The starting design is a helical minibinder of 68 residues, set against an archaeal RNA-binding protein.

Target sequence: MKREQLSKKNLKELTLWLESSSLVCTFSKKDKVERLDNKVLAVNGNIDYVIFGDKIYPSLKLVLKEGVDKFKKISVDAGAIRFVTKGADVMRPGVTKIDDGISKGDFIIIVDDRFLKPLACGISGYDSAGMRALDKGKVLKNIHFVGDDVWEGKY

Starting binder sequence: QDEDELEEALEAIEALIEEVEENGEFNKEEYKEAYRYIKKKYGGEAADEMALLLVIFFLLAEFELEQQ

Predicted structure:
């Protein structure tokens, strides 16, 4: 396990990223923010963010604290559940509903299409219109799912 | 007909979900009966999808209870 406390410069950069992306920021200068194994950020011991590339995105536990309704979502059919909940990317044919207002690169919650419960989250490869126009192919990169190491806090 | 049987299976799943959301747990015997019923009527893949969904819902409900 590699644990690194972030510098004030890094925290400022991440704050600006979260603000520009309209994502909740749970930390300020007084908080202990640590990067664990280059995969997650812990804020005062809570895994609030997943690291992907050089950016951070809310964990599903943070999404639940904020309220799932505050986030952009796509719905997937029952056949996609076993793949998405093992970390598979979302393919267009499995998508049954697409929120309006999605932009390429947006953080998206993946929900089941019957009970609207969160399964996973990811990064959109398309805007809403582009995603609707596709017949096949990957539309969303899965970065974190319910029950994975991030969810379990295995860091 | 097949539509009536599917609706019946969906209703059983909804009842289990409501139980998890209300209590953070579900009746294991009702789960086993629903699983067997769905497996027999719709195949093992459908039953496994239900099982995965219920596990996910249990994890979600457990977390929400921890926040109280």
């Amino acid at each position: 396990m590699k644990r690194e406390q972030l510098s004030k410069k890094n925290l400022k950069e991440l704050t600006l990223w979260l603000e520009s992306s309209s994502l909740v920021c749970t930390f300020s200068k007084k908080d202990k923010v640590e990067r664990l194994d280059n995969k997650v950020l812990a804020v005062n011991g809570n895994i609030d963010y997943v690291i992907f590339g050089d950016k951070i995105y809310p964990s599903l536990k943070l999404v639940l604290k904020e309220g799932v309704d505050k986030f952009k979502k796509i719905s997937v059919d029952a056949g996609a559940i076993r793949f998405v909940t093992k970390g598979a990317d979302v393919m267009r044919p499995g998508v049954t509903k697409i929120d309006d207002g999605i932009s390429k690169g947006d953080f998206i919650i993946i929900v089941d299409d019957r009970f609207l419960k969160p399964l996973a989250c990811g990064i959109s490869g398309y805007d809403s219109a582009g995603m609707r126009a596709l017949d096949k192919g990957k539309v969303l990169k899965n970065i974190h799912f319910v029950g994975d190491d991030v969810w379990e806090g295995k860091y | 007909q097949d539509e009536d049987e599917l609706e019946e299976a969906l209703e059983a799943i909804e009842a289990l979900i409501e139980e998890v959301e209300e209590n953070g747990e579900f009746n294991k015997e009702e789960y086993k009966e629903a699983y067997r019923y769905i497996k027999k009527k719709y195949g093992g893949e459908a039953a496994d999808e239900m099982a995965l969904l219920l596990v996910i819902f249990f994890l979600l409900a457990e977390f929400e209870l921890e926040q109280q």

Helix 3 makes most of the contact. The binder's E49 and L52 meet the target's R82, and its L53, I56, F57, L59, L60 and F63 cover a surface that includes the target's F115, L119, V146 and W151. Helix 1 lies along the target loop carrying R114, F115 and K117.

All structures and binding outcomes here come from computation, with nothing measured in the lab. Each variant makes its swaps in the incumbent, the best design so far, and is compared with it.

## Position 10

Does L10→M leave the target bound more firmly than the starting design does?

Result: No, about as firmly, by prediction. In helix 1, leucine rests against the target's R114, and methionine also reaches the neighboring F115. One hydrophobic side chain seems to serve as well as the other, so leucine stays.

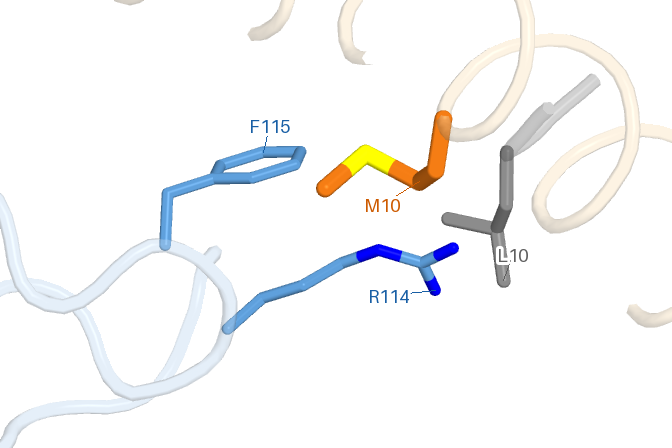
L10→M beside the target's R114 and F115, with the old side chain in gray, the new one in orange and target residues in blue. The close-ups each come from a single predicted structure, whose polar contacts are dashed; the text follows the consensus of the predictions, so the two can differ.

## Positions 14 and 64

Is it true that E14→D/E64→S would impair recognition of the target?

Result: Not true; predicted recognition holds steady. The shorter aspartate still meets the target's F115. The binder's E64 only grazes the target's L64, so little is lost when serine makes no lasting contact. Neither swap is kept.

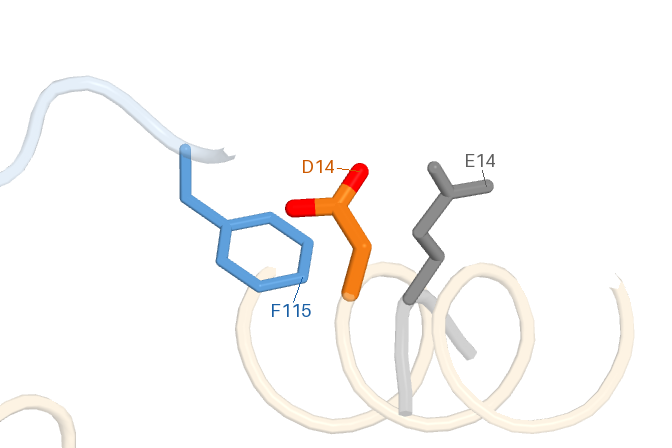
E14→D next to the target's F115.

## Positions 49 and 52

Is E49→N/L52→A better, worse or the same for binding?

Result: Better, as modelled. Glutamate 49 forms a salt bridge with the target's R82, whereas asparagine hydrogen-bonds to both its side chain and its backbone. Alanine 52 still touches R82, and the binder's L6 gains contact with the target's A78.

Smaller side chains may let helix 3 settle more snugly here, though the credit cannot be divided between the swaps. The pair enters the incumbent.

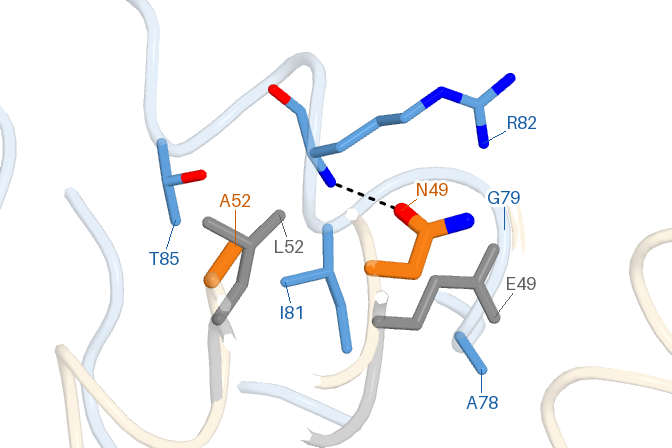
E49→N/L52→A among the target's A78, G79, I81, R82 and T85.

## Positions 14 and 63

Which tag fits E14→W/F63→Q: better, worse or tie?

Result: Worse, by prediction. Tryptophan keeps contact with the target's F115 but gives up the salt bridge that the incumbent's E14 makes with the target's R114. Glutamine 63 stays against the target's K61, L64 and W151 but loses K65.

A polar amide probably suits that surface less well than a phenyl ring, but either swap could be responsible. Both are dropped.

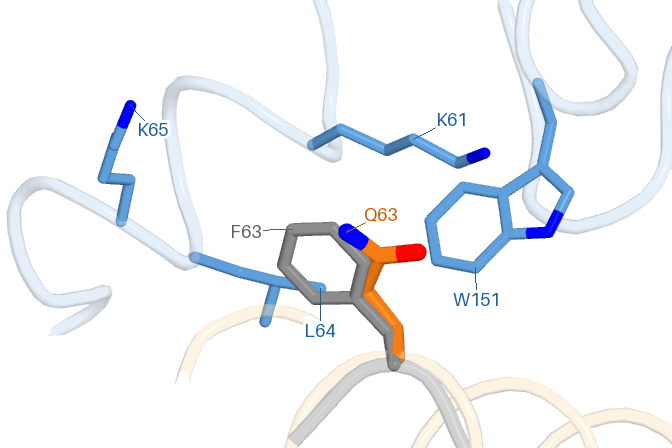
F63→Q with the target's K61, L64, K65 and W151.

## Position 59

Does L59→N hold the target more firmly than the incumbent does?

Result: No, the modelled hold is about equal. Like leucine, asparagine lies against the target's V146 and W151, and it adds a hydrogen bond to W151. That bond may offset the cost of putting a polar group against hydrophobic neighbors. Leucine remains.

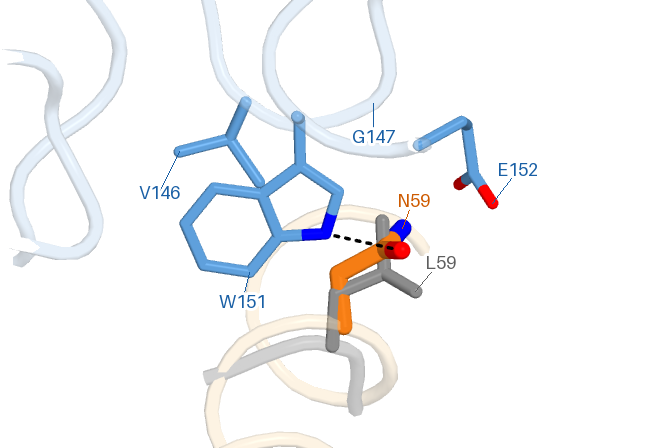
L59→N near the target's V146, G147, W151 and E152.

## Positions 56 and 59

Would I56→Y/L59→E impair recognition?

Result: Yes, predicted recognition is severely impaired. In the incumbent, I56 nestles against the target's T85, L119 and V146, with the binder's L59 one helical turn away. The variant has no reliable placement on the target, so its contacts cannot be read.

Tyrosine may be too bulky, or glutamate's charge unwelcome beside the target's V146 and W151. The pair is discarded.

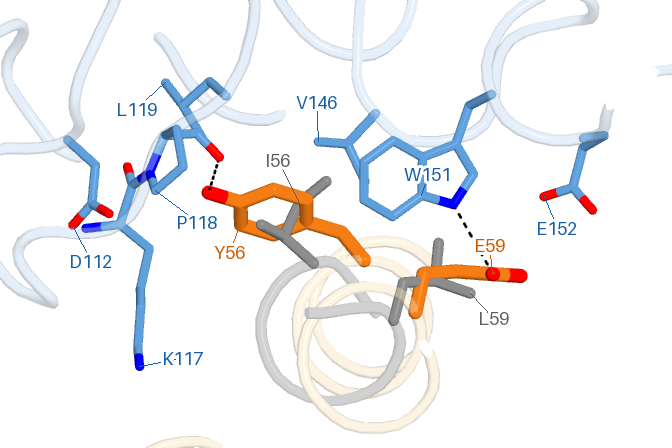
I56→Y/L59→E with target residues including L119, V146, W151 and E152.

## Position 17

How does I17→M compare for binding: better, worse or the same?

Result: The same, as computed. Isoleucine and methionine both touch the target's F115 from helix 1. The aromatic ring appears indifferent to whether this hydrophobic neighbor is branched or flexible, and the incumbent stands.

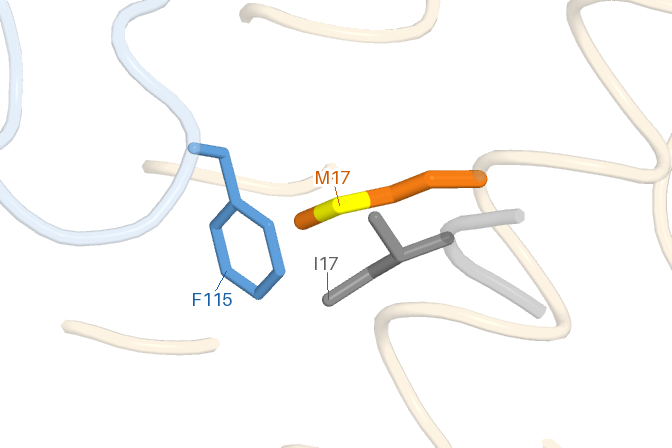
I17→M beside the target's F115.

## Positions 7 and 53

Better, worse or tie for E7→Q/L53→K?

Result: Much worse in the prediction, with no dependable bound arrangement. The incumbent's E7 forms a salt bridge with the target's R114, and its L53 sits against the target's I81, D112 and F115.

Glutamine removes the charge behind that bridge, while lysine brings a charge into a largely hydrophobic spot, where D112 may not be enough to compensate. Either could do the damage, and neither is kept.

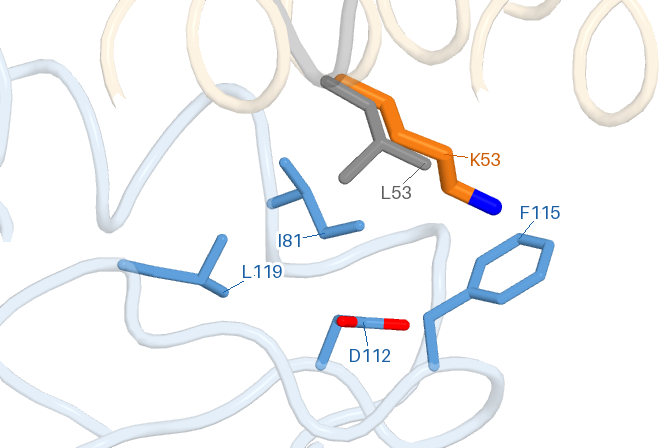
L53→K among the target's I81, D112, F115 and L119.

## Positions 3 and 14

Is the target bound more firmly with E3→Y/E14→D?

Result: No, predicted binding is about level. Position 3 stays clear of the target with either residue. Aspartate 14 loses glutamate's contacts with the target's R114 and F115, and the binder's E21 loses its salt bridge to the target's K117. These contacts along helix 1 appear dispensable. The incumbent is unchanged.

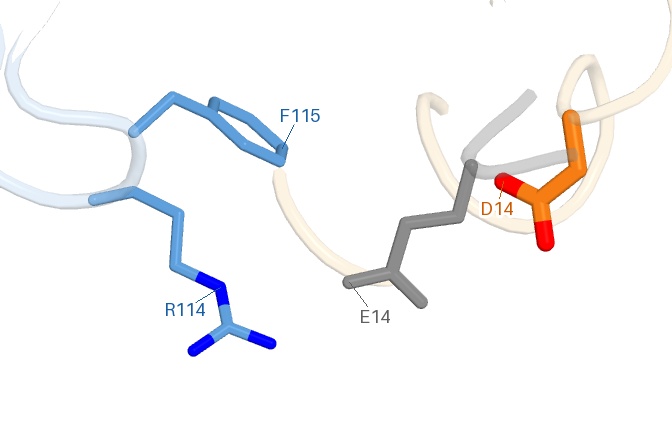
E14→D with the target's R114 and F115.

## Positions 45 and 60

True or not: E45→D/L60→F would impair recognition?

Result: Not true; computed recognition stays steady. Aspartate preserves glutamate's salt bridge with the target's R82. Phenylalanine keeps leucine's contacts with the target's L64, K117 and P118 and extends to V146. There seems to be room for a ring, but the pair brings no gain and is set aside.

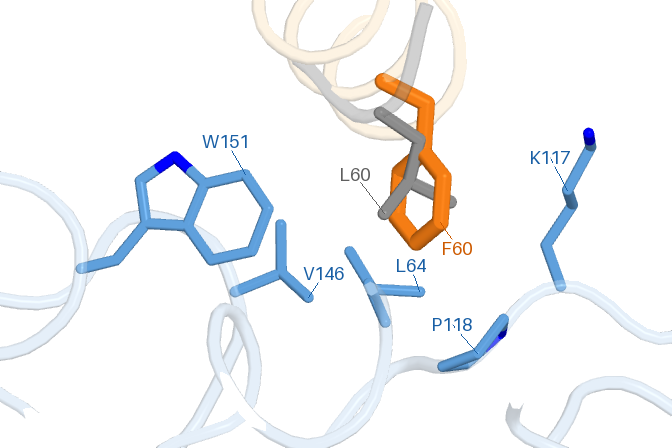
L60→F with the target's L64, K117, P118, V146 and W151.

## Position 62

Is the E62→R variant a better, worse or equal binder?

Result: Better, by prediction. Neither residue at this helix 3 position makes lasting contact with the target. Elsewhere, the binder's N49 gains a hydrogen bond to the backbone of the target's A78, and the binder's E14 loses its contacts.

That hydrogen bond also appears in tied variants, so the contacts do not explain the gain. Reducing the binder's considerable negative charge might play a part. R62 joins the incumbent.

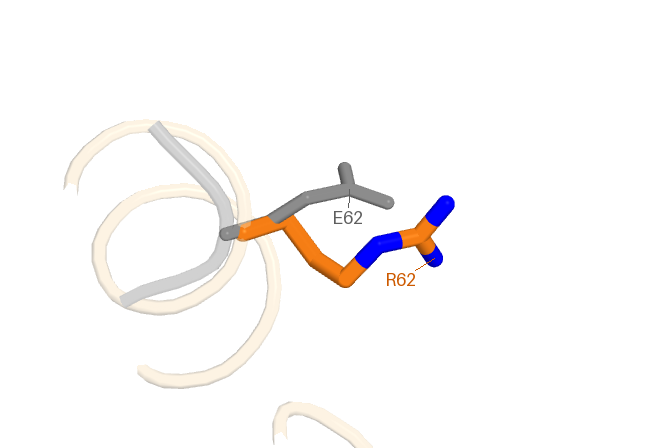
E62→R, with no target residue near enough to be drawn.

## Positions 6 and 53

Should L6→W/L53→M be tagged better, worse or tie?

Result: Better, as modelled. In helix 1, leucine 6 touches the target's A78, and tryptophan spans both A78 and I81. In helix 3, leucine 53 meets the target's I81 and F115, while methionine meets I81, D112 and K117. The binder's A52 also reaches the target's I81.

A broad ring and a flexible hydrophobic chain plausibly fill the space around I81 more completely. They are carried forward together, their separate contributions unknown.

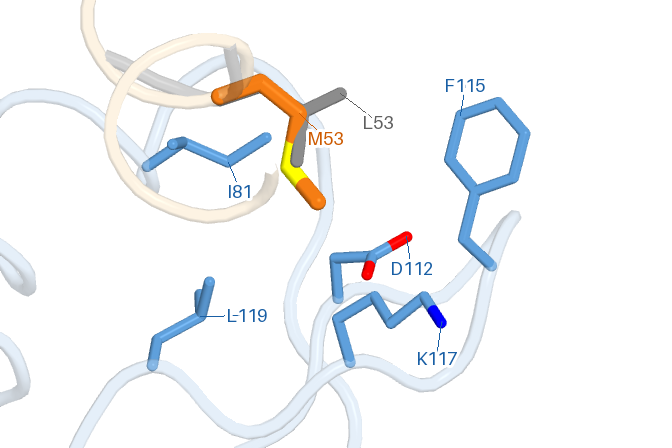
L53→M among the target's I81, D112, F115, K117 and L119.

## Position 10 again

Does L10→K give a firmer hold on the target?

Result: No, the predicted hold is weaker. Leucine now lies against the target's R114 and F115, and lysine keeps only F115. Since methionine was tolerated, the likely problem is a positive charge in place of a hydrophobic group beside arginine. New contacts from the binder's W6 to the same loop do not make up for it, and L10 stays.

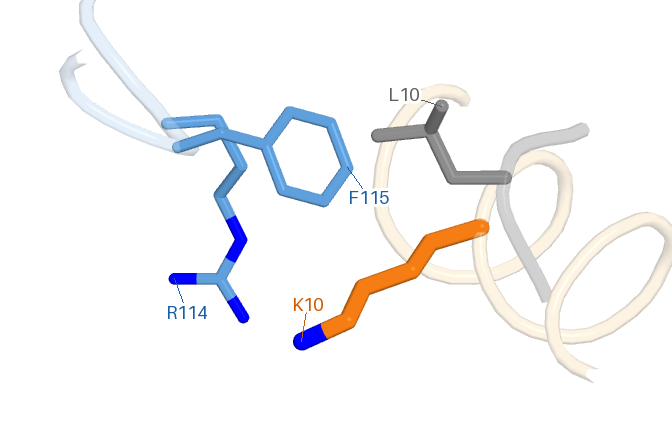
L10→K beside the target's R114 and F115.

## Positions 48 and 49

Is it true that D48→A/N49→S would impair recognition?

Result: True, modelled recognition suffers. Position 48 only brushes the target's R82 with either residue. Serine 49 retains hydrogen bonds to the target's A78 backbone and R82 side chain, but loses asparagine's bond to the R82 backbone and its close fit against G79 and R82. The binder's W6 and A52 also lose touch with the target's I81.

Serine may be too small for this site, though removing an acid near R82 could matter too. Both swaps are dropped.

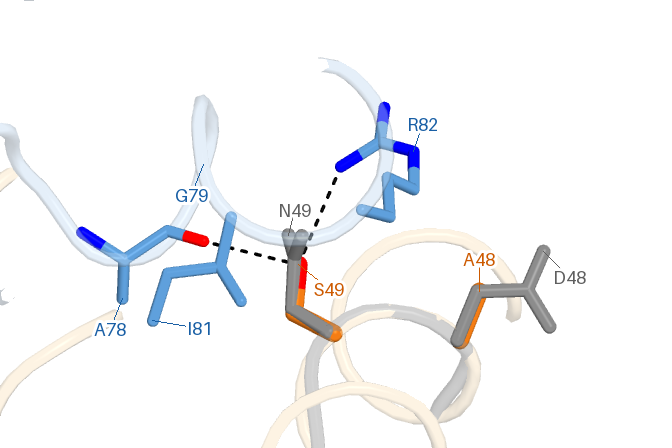
D48→A/N49→S with the target's A78, G79, I81 and R82.

## Positions 30 and 60

Is E30→K/L60→I better, worse or the same for binding?

Result: Better, as computed. Position 30, in helix 2, stays away from the target, and isoleucine 60 meets the same target residues as leucine: L64, K117 and P118. The binder's A52 and M53 actually lose contacts, so the gain has no obvious source at the interface.

Isoleucine's shape may fit better, or another acid-to-base swap may help, echoing E62→R. The incumbent takes both.

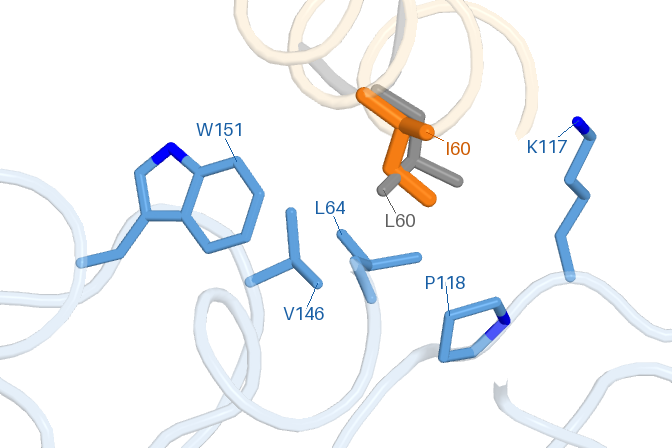
L60→I with the target's L64, K117, P118, V146 and W151.

## Position 59 again

Which tag does L59→K earn: better, worse or tie?

Result: Far worse, by prediction. Lysine keeps leucine's contacts with the target's V146 and W151, adds G147 and forms a salt bridge with E152. Further along helix 3, the binder's D48 and N49 lose contact with the target's R82 and G79, respectively.

Neutral asparagine was tolerated here in an earlier incumbent, so polarity alone seems an unlikely cause. Lysine's charge or length may cost more than the salt bridge repays. Leucine stays.

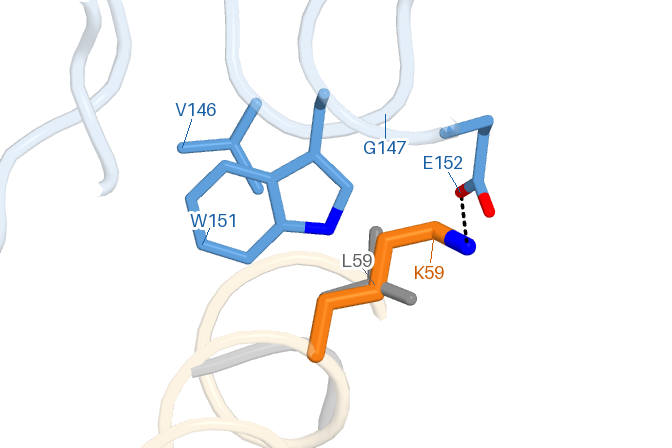
L59→K near the target's V146, G147, W151 and E152.

## Positions 53 and 59

Does M53→L/L59→K bind the target more firmly than the incumbent does?

Result: No, far less firmly in the prediction. Restoring leucine at 53 trades contact with the target's K117 for I81, keeping D112 and F115. Lysine 59 again bridges to the target's E152. Because L59→K alone produces a large drop, this says little about leucine versus methionine, beyond offering no rescue. The pair is rejected.

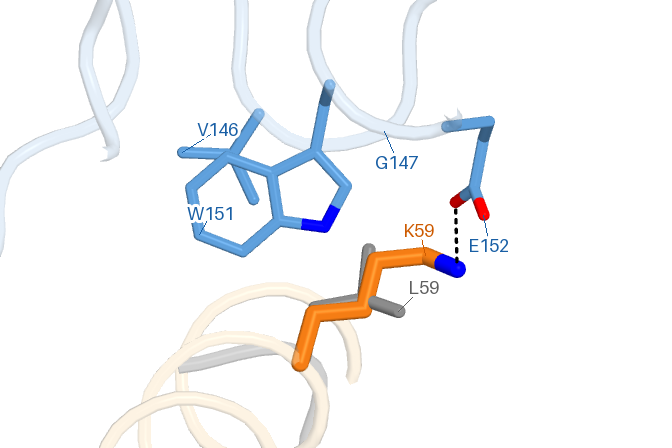
L59→K, from the M53→L/L59→K variant, with the target's V146, G147, W151 and E152.

## Positions 10 and 59

Would L10→Q/L59→K impair recognition?

Result: Yes, predicted recognition is impaired. Glutamine 10 touches the target's F115 but loses R114, and lysine 59 repeats its pairing with the target's E152. The binder's E7 and E21 lose their salt bridges to the target's R114 and K117.

The drop is smaller than with L59→K alone, which the contacts do not explain, so glutamine cannot be blamed on this evidence. Neither swap is kept.

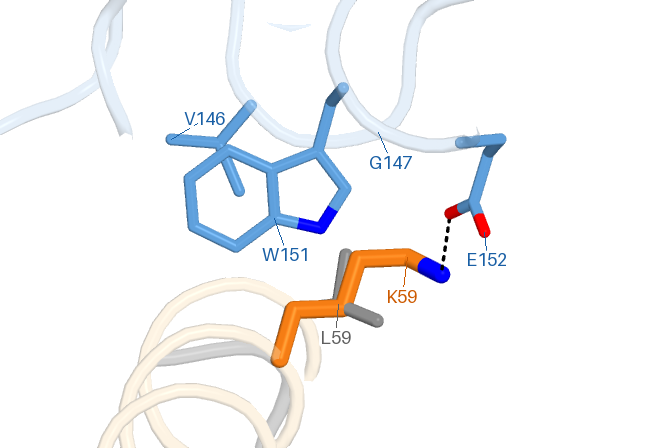
L59→K, from the L10→Q/L59→K variant, with the target's V146, G147, W151 and E152.

## What this target wants

The best design carries L6→W/E30→K/E49→N/L52→A/L53→M/L60→I/E62→R. It is predicted to bind far better than the start, with a confidently modelled interface.

Final binder sequence: QDEDEWEEALEAIEALIEEVEENGEFNKEKYKEAYRYIKKKYGGEAADNMAAMLVIFFLIARFELEQQ

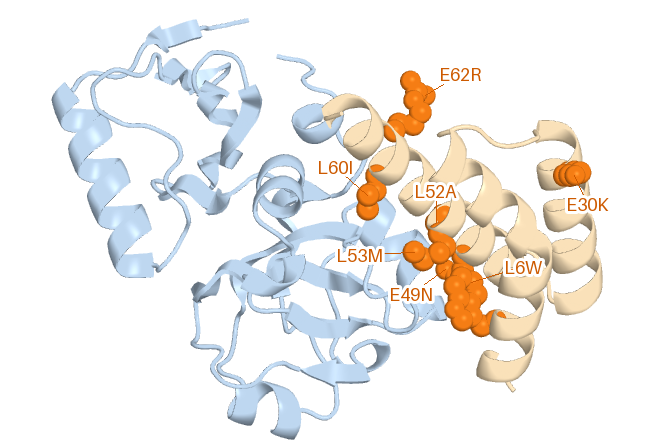
The whole final complex, with the target in pale blue, the binder in pale orange and side chains that differ from the start as orange spheres.

The predictions favor a hydrophobic face on helix 3, made of M53, I56, F57, L59, I60 and F63, covering the target from F115 and L119 across to L64, V146 and W151. Position 60 accepts several hydrophobic shapes, and position 59 tolerates neutral asparagine. F57 is never varied, so its support comes from contacts alone.

Around the target's R82, they favor asparagine at binder position 49, reaching both backbone and side chain, paired with a small alanine at 52. Either acid appears to serve at 45.

On helix 1, they favor W6 (introduced together with M53) against the target's A78 and I81, and leucine or methionine at 10. The binder's E7 and E21 pair with the target's R114 and K117, though the E21 bridge seems optional, and positions 14 and 17 tolerate conservative swaps. Away from the interface, arginine at 62 is favored, and lysine at 30 may help.

The clearest things to avoid are lysine at 10 and especially at 59, where even a new salt bridge accompanies a large predicted loss. Lysine at 53, tyrosine at 56, glutamate at 59, glutamine at 63 and serine at 49 are also suspect, though each is seen only alongside another swap.